A minibinder against a bacterial four helix bundle protein

The surface covered by the binder was a helical face of a bacterial four helix bundle protein. Aromatic and aliphatic side chains lay along it, interspersed with polar and charged ones. The binder was a helical miniprotein of 68 residues. The structures described here were models, and every effect on binding came from a calculation, with no experiment behind it.

Target sequence: MKIEKFEGIESWQKAHELARQIYTISNDGPFALGFGLQSQIHQPCVFIMSNIAEVFERGSNKEFIQFLFLAKGSPGDVGTQLYVALAQEYITQQVFSLLSQHVTEISRMISALASYLSSSEMRGAQQ

Starting binder sequence: MSKEEKIHKRLDKAIGRFVNSESLDELIENAEEAIEVAKEGEDREAALQRRMFEIMYSALRKEQEAAQ

Structure prediction before any mutation:
């Protein structure tokens, strides 16, 4: 069964919005001059978006679940780099808190989607 | 600045335009640009970025068709 529900699109939209916010803060001011920190936070943002999009290309829940496991670490990578940016004073505590909340939200959405697809695949096989 | 560094700098700017897109049409156009810039790179990172954007491009085109 293919995923054709809007929630897969919504989670991608949230990942895209996180990436937009990260690019905005990392392409201005002292963050843009940071010691390679830009690329270290940009890459996992792109990886999150592309792994969510993979769902709609493969058409198999099993393959999608495997890609979701691979993507599961990428929000954590963004969160780690946000902490480094805070420690370097490239971002404020308020920006850190807001973006960290978005990272956590996306991580939870990925985990929930993986659990749902795993459960649905078992039910579909029964029917 | 090396050739590879120039390509990756251009690639990151193309990706920046993608993430700042405000419409489905802009997302698709900017994904295409990121793919074209990534094709100029010969290293593993450029190949990975190209593949990631090709996947997103395909998904966005399907969304565009569904919206009609």
């Amino acid at each position: 069964m293919k995923i054709e529900k809007f929630e897969g699109i919504e989670s991608w939209q949230k990942a895209h919005e996180l990436a937009r916010q990260i690019y905005t803060i990392s392409n201005d001011g002292p963050f843009a001059l940071g010691f390679g920190l830009q690329s270290q936070i940009h890459q996992p943002c792109v990886f999150i978006m592309s792994n969510i999009a993979e769902v709609f290309e493969r058409g198999s829940n099993k393959e999608f679940i495997q890609f979701l496991f691979l993507a599961k670490g990428s929000p954590g990578d963004v969160g780690t780099q946000l902490y480094v940016a805070l420690a370097q004073e490239y971002i404020t505590q308020q920006v850190f808190s807001l973006l960290s909340q978005h990272v956590t939200e996306i991580s939870r959405m990925i985990s929930a989607l993986a659990s749902y697809l795993s459960s649905s695949e078992m039910r579909g096989a029964q029917q | 600045m090396s050739k590879e560094e120039k390509i990756h700098k251009r690639l990151d700017k193309a990706i920046g335009r993608f993430v700042n897109s405000e419409s489905l049409d802009e997302l698709i156009e900017n994904a295409e640009e990121a793919i074209e810039v990534a094709k100029e790179g010969e290293d593993r990172e450029a190949a990975l970025q190209r593949r990631m954007f090709e996947i997103m491009y395909s998904a966005l085109r399907k969304e565009q068709e569904a919206a009609q």

In the starting model, the binder's first helix laid F18 against target W12, H16 and M49, and V19 against target A19, R20 and Y23. L27, from the second helix, also met target W12 and H16. The third helix ran across target V46, M49, S50 and A53 to reach target E57. Each trial was compared with the parent sequence, meaning the best design up to that point.

Trial 1 made the replacement E45Q in the binder's third helix, and it gave a predicted gain. Glutamate and glutamine both only grazed target Q43, so the contacts did not explain the benefit of removing this charge. Q45 entered the parent sequence.

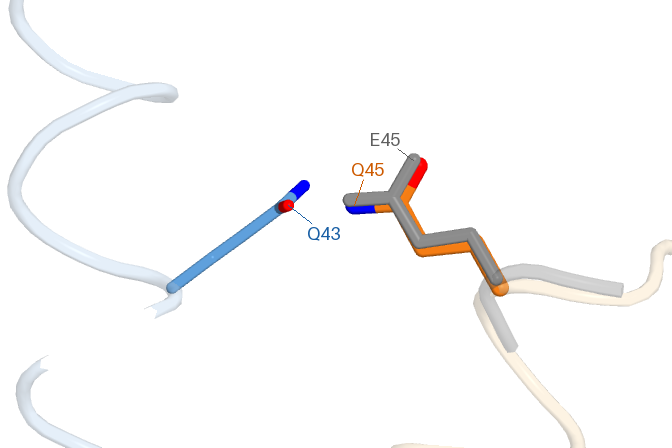
E45Q is shown near target Q43, with the old side chain in gray, the new one in orange and target residues in blue. In every panel, a dashed line is a polar contact in that particular model; a bond that most other predictions lack is treated as absent in the text.

Trial 2, G16D in the first helix, was predicted to be deleterious. The glycine had hardly reached target Y23, whereas the aspartate rested against it. The added contact may have cost more than it returned, since a carboxylate pressed against an aromatic ring gives up some of its water. The glycine stayed.

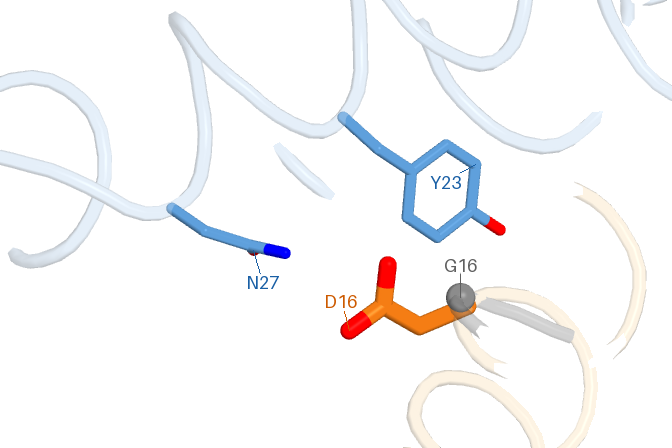
G16D is shown with target Y23 and N27.

In trial 3, K62R was predicted to be neutral. Lysine and arginine each formed a salt bridge from the third helix to target E57, suggesting that either positive group could serve. The parent sequence kept its lysine.

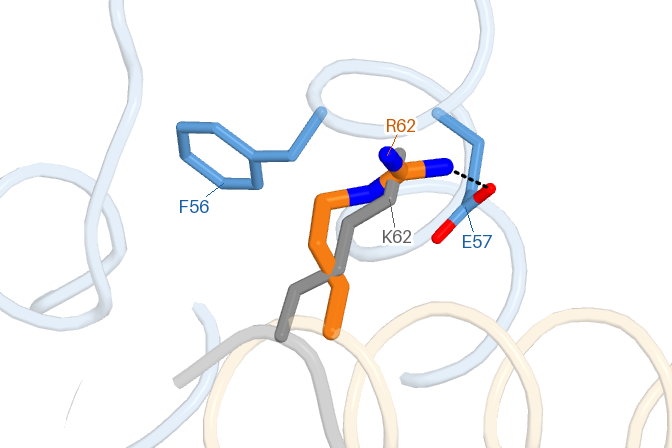
K62R is shown with target F56 and E57.

Trial 4 combined D12N+L27F+R51E+K62Y and produced a large predicted loss. The variant could not be placed on the target with confidence. In the parent sequence, binder D12 had hydrogen-bonded to target Y23 and H42, and binder K62 had paired with target E57; both charges were now gone. R51E removed a positive charge near target R58, but any benefit was hidden in the combined result, and none of the replacements was kept.

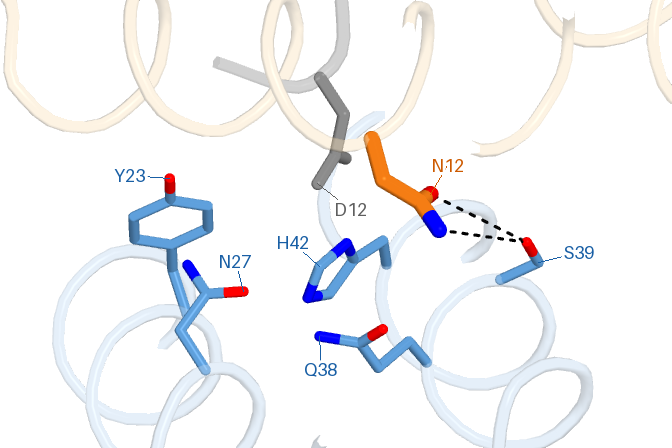
D12N is shown with target Y23, H42 and neighboring residues.

With V19Q, in trial 5, the modelled interaction became much weaker. No reliable binding arrangement emerged. The valine had nestled against target A19, R20 and Y23 while its backbone hydrogen-bonded to target H16. A longer, polar side chain probably suited this close packing poorly, and the valine was retained.

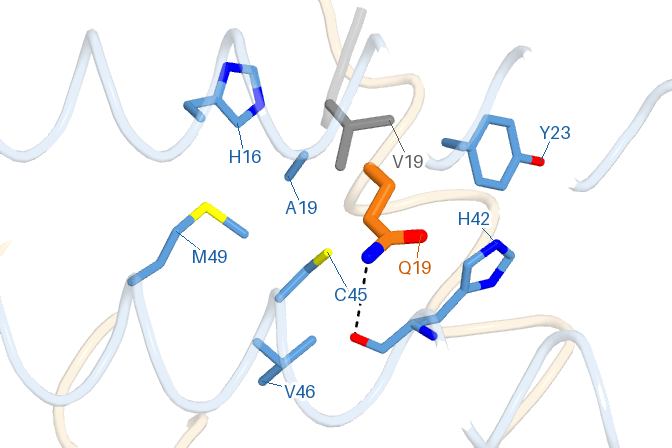
V19Q is shown among target H16, A19, Y23, V46 and M49.

Trial 6 introduced V19D+L27F+I55L+M56H, which was predicted to be strongly deleterious. The binder's position became uncertain. All the replacements altered nonpolar contacts, including those of binder I55 with target A53 and E54 and of binder M56 with target M49 and S50. A charge at position 19 was a plausible cause, but it could not be separated from the rest. The set was discarded.

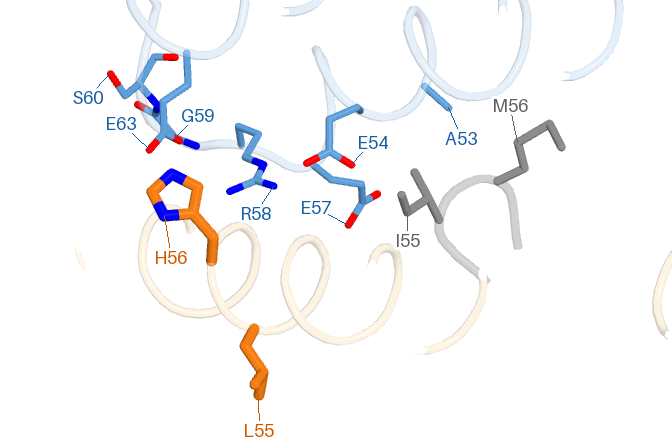
M56H and I55L are shown near target A53, E54 and E57, with the variant laid onto the parent's pose.

A large predicted loss followed M56S in trial 7. Methionine had stretched from the third helix to target M49 and S50, and with serine the complex could no longer be modelled confidently. The short, polar side chain presumably left a gap in the middle of the interface. Binder M56 remained.

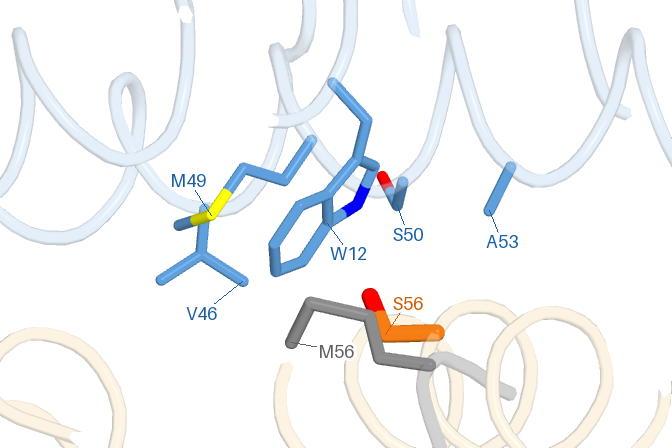
M56S is shown with target W12, V46, M49, S50 and A53.

In trial 8, V19H weakened the modelled interaction. The loss was smaller than with glutamine, though again there was no dependable pose to inspect. A polar ring was probably an awkward substitute for the compact valine against target A19, R20 and Y23, and it was not adopted.

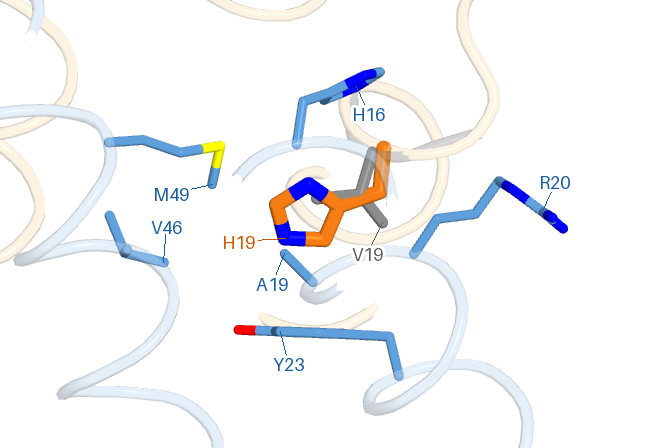
V19H is shown among target H16, A19, R20 and Y23.

Trial 9 tested N20Y, at the end of the first helix, and it was predicted to be beneficial. The asparagine had only brushed target R20. The tyrosine lay against target R20 and Y23 and hydrogen-bonded to both the side chain and the backbone of target T24. Its ring and hydroxyl seemed well matched to an edge offering both packing surface and polar partners. Although binder A59 lost its packing against target E57, Y20 joined the parent sequence.

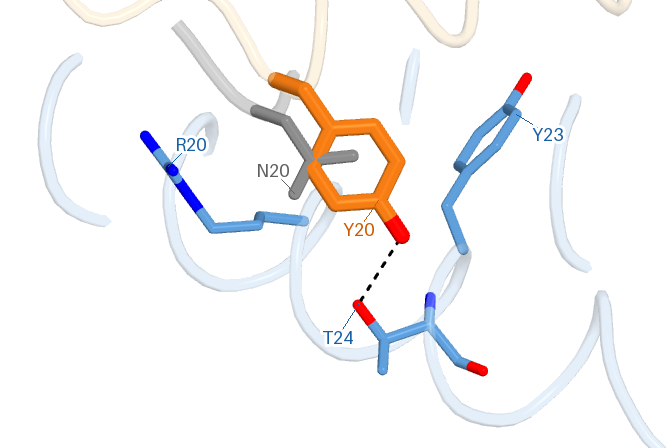
N20Y is shown with target R20, Y23 and T24.

Trial 10, V19K+Y20N+Q45K+A59E, made the modelled interaction far weaker. No trustworthy pose was found. The set gave up the tyrosine's contacts, put a charge in place of binder V19, and brought a glutamate close to target E57, where repulsion was possible. Any of these could have contributed, and the parent sequence was unchanged.

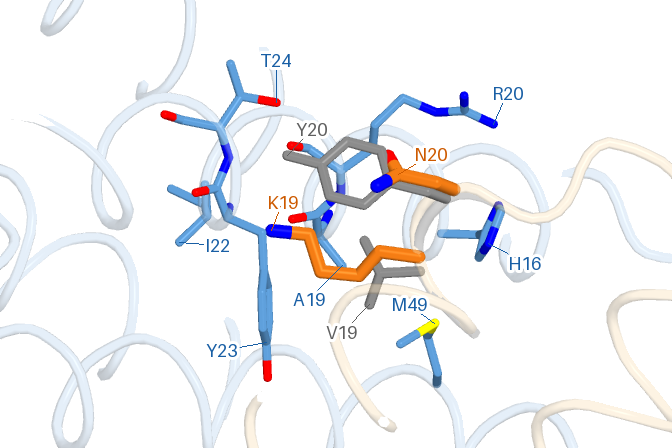
V19K and Y20N are shown near target A19, R20, Y23 and T24, with the variant laid onto the parent's pose.

For E22D+S23E+L24V+L48F, in trial 11, the result was a large predicted loss. The model gave no clear placement, and the old contacts offered little explanation. Binder E22 and L48 had made only glancing contact with target R20 and Q43, respectively, and binder S23 and L24 had no consistent partner. A disturbance of the binder's own fold was one possibility. None was carried forward.

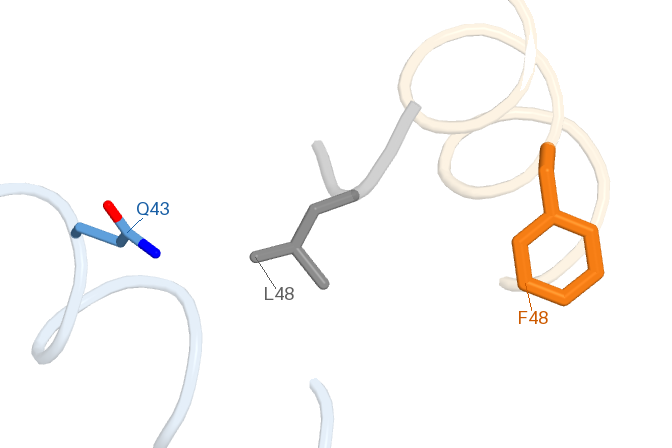
L48F is shown near target Q43, with the variant laid onto the parent's pose.

Trial 12 brought together E22D+M52Q+Q64R+A67Q for a large predicted gain. In the loop after the first helix, D22 formed a salt bridge with target R20, which the longer glutamate had scarcely reached. In the third helix, Q52 kept the methionine's packing on target V46 and S50 but not on F47. Binder R64 and Q67 had no lasting contact with the target, while binder A59 and K62 gained packing against target E57. The salt bridge was an attractive explanation, but E22D was never tested alone and had also been part of the loss in trial 11. The whole set passed into the parent sequence.

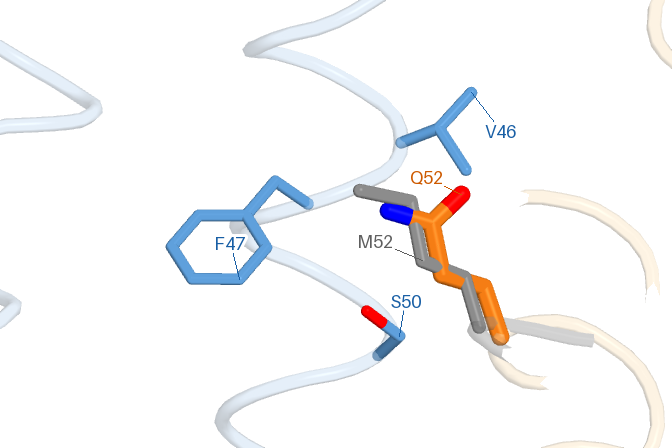
M52Q is shown with target V46, F47 and S50.

V19Y, in trial 13, was predicted to be deleterious. The tyrosine reached target V46 and M49, and its backbone gained a hydrogen bond to target R20, though packing on that arginine disappeared. Binder D12 also lost its packing on target Y23 and its hydrogen bond to target H42, and binder Y20 lost its bond to the backbone of target T24. The larger ring apparently made room for itself at its neighbors' expense, so valine was kept.

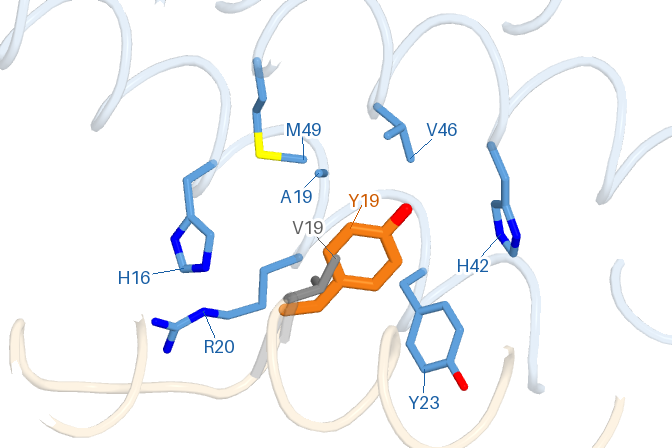
V19Y is shown among target H16, A19, R20, Y23, H42, V46 and M49.

Trial 14 made F18M+V19L+L27F+E63Y, and the modelled interaction weakened sharply. Binder L19 and F27 both gained contact with target M49, and binder Y63 settled against target I9. However, M18 merely skimmed target H16, where phenylalanine had covered W12, H16 and M49, and binder F53 came away from target V46. The missing ring at position 18 may have outweighed the additions, although the trial did not isolate it. The variant was set aside.

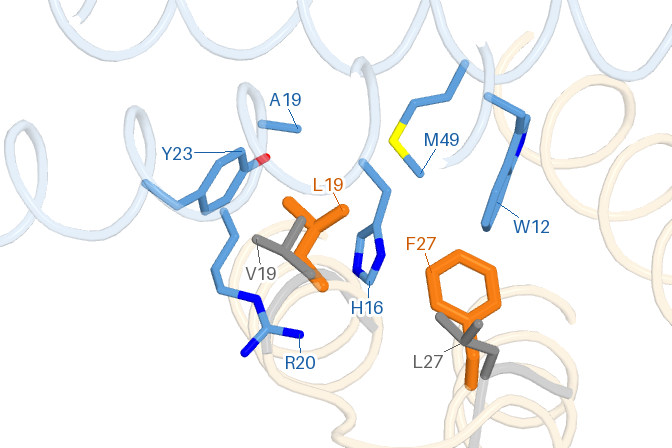
V19L and L27F are shown with target W12, H16, A19, R20, Y23 and M49.

Trial 15 repeated K62R in the current parent sequence, with no appreciable predicted change. Arginine preserved the salt bridge to target E57 without the lysine's packing on it, and binder D12 lost its packing on target Y23. The charge pairing again seemed to matter more than the side chain supplying it, and lysine stayed.

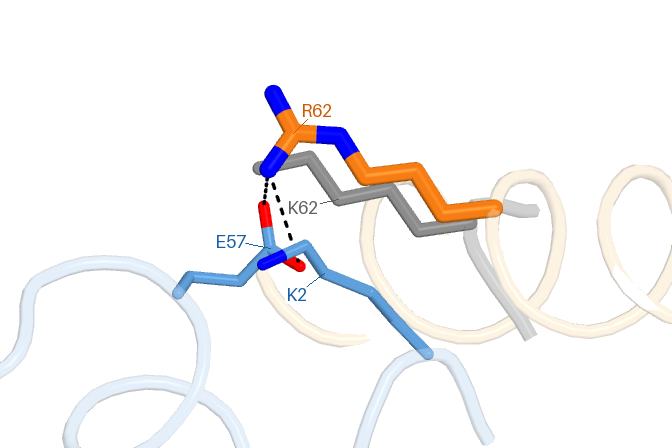
K62R is shown with target K2 and E57.

In trial 16, F18A+F53W+S58T+K62R led to a large predicted loss. Alanine at position 18 kept only a faint contact with target H16. Binder W53 still lay on target V46, while binder T58 packed against target E57 without the serine's hydrogen bond, and contacts shifted around binder D12, Y20 and Q52. Since K62R alone had been neutral, suspicion fell on the other replacements, particularly the removal of F18, which this trial shared with trial 14. The set was not kept.

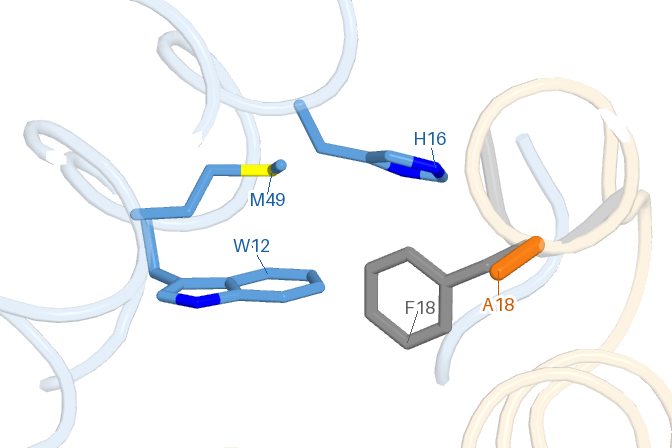
F18A is shown with target W12, H16 and M49.

The best design overall was the one from trial 12, carrying N20Y+E22D+E45Q+M52Q+Q64R+A67Q. It showed a large predicted gain over the start, and its interface was modelled with confidence.

Final binder sequence: MSKEEKIHKRLDKAIGRFVYSDSLDELIENAEEAIEVAKEGEDRQAALQRRQFEIMYSALRKEREAQQ

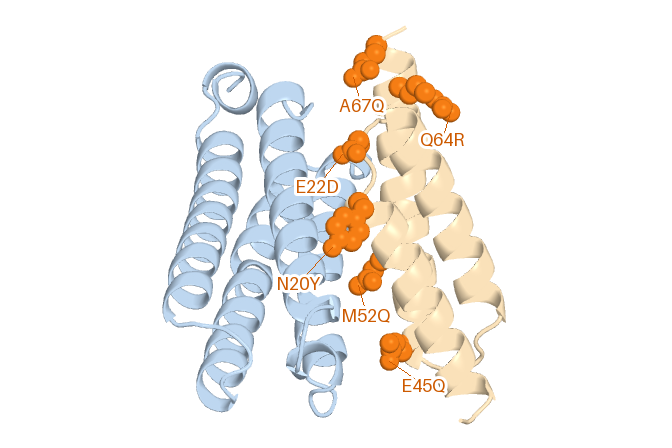
The final complex is shown with the target in pale blue, the binder in pale orange and the side chains that differ from the start as orange spheres.

Taken together, the predictions favored a nonpolar center on the binder. Valine at position 19, against target A19, R20 and Y23, fared better than every polar or bulkier alternative tried alone, and the long methionine at position 56, over target W12, M49, S50 and A53, fared much better than serine. Phenylalanine at position 18 and leucine at position 27 covered target W12 and H16; every variant that changed either was predicted to bind much more weakly, though each had other replacements too.

Around that center, the predictions favored tyrosine at binder position 20, facing target R20, Y23 and T24, and accepted lysine or arginine at position 62, opposite target E57. The best design also had aspartates at position 12, bonded to target Y23 and H42, and position 22, paired with target R20, although neither was tested separately. The changes to avoid were an aspartate at position 16, polarity or extra bulk at position 19, a small polar residue at position 56 and, less certainly, loss of the ring at position 18.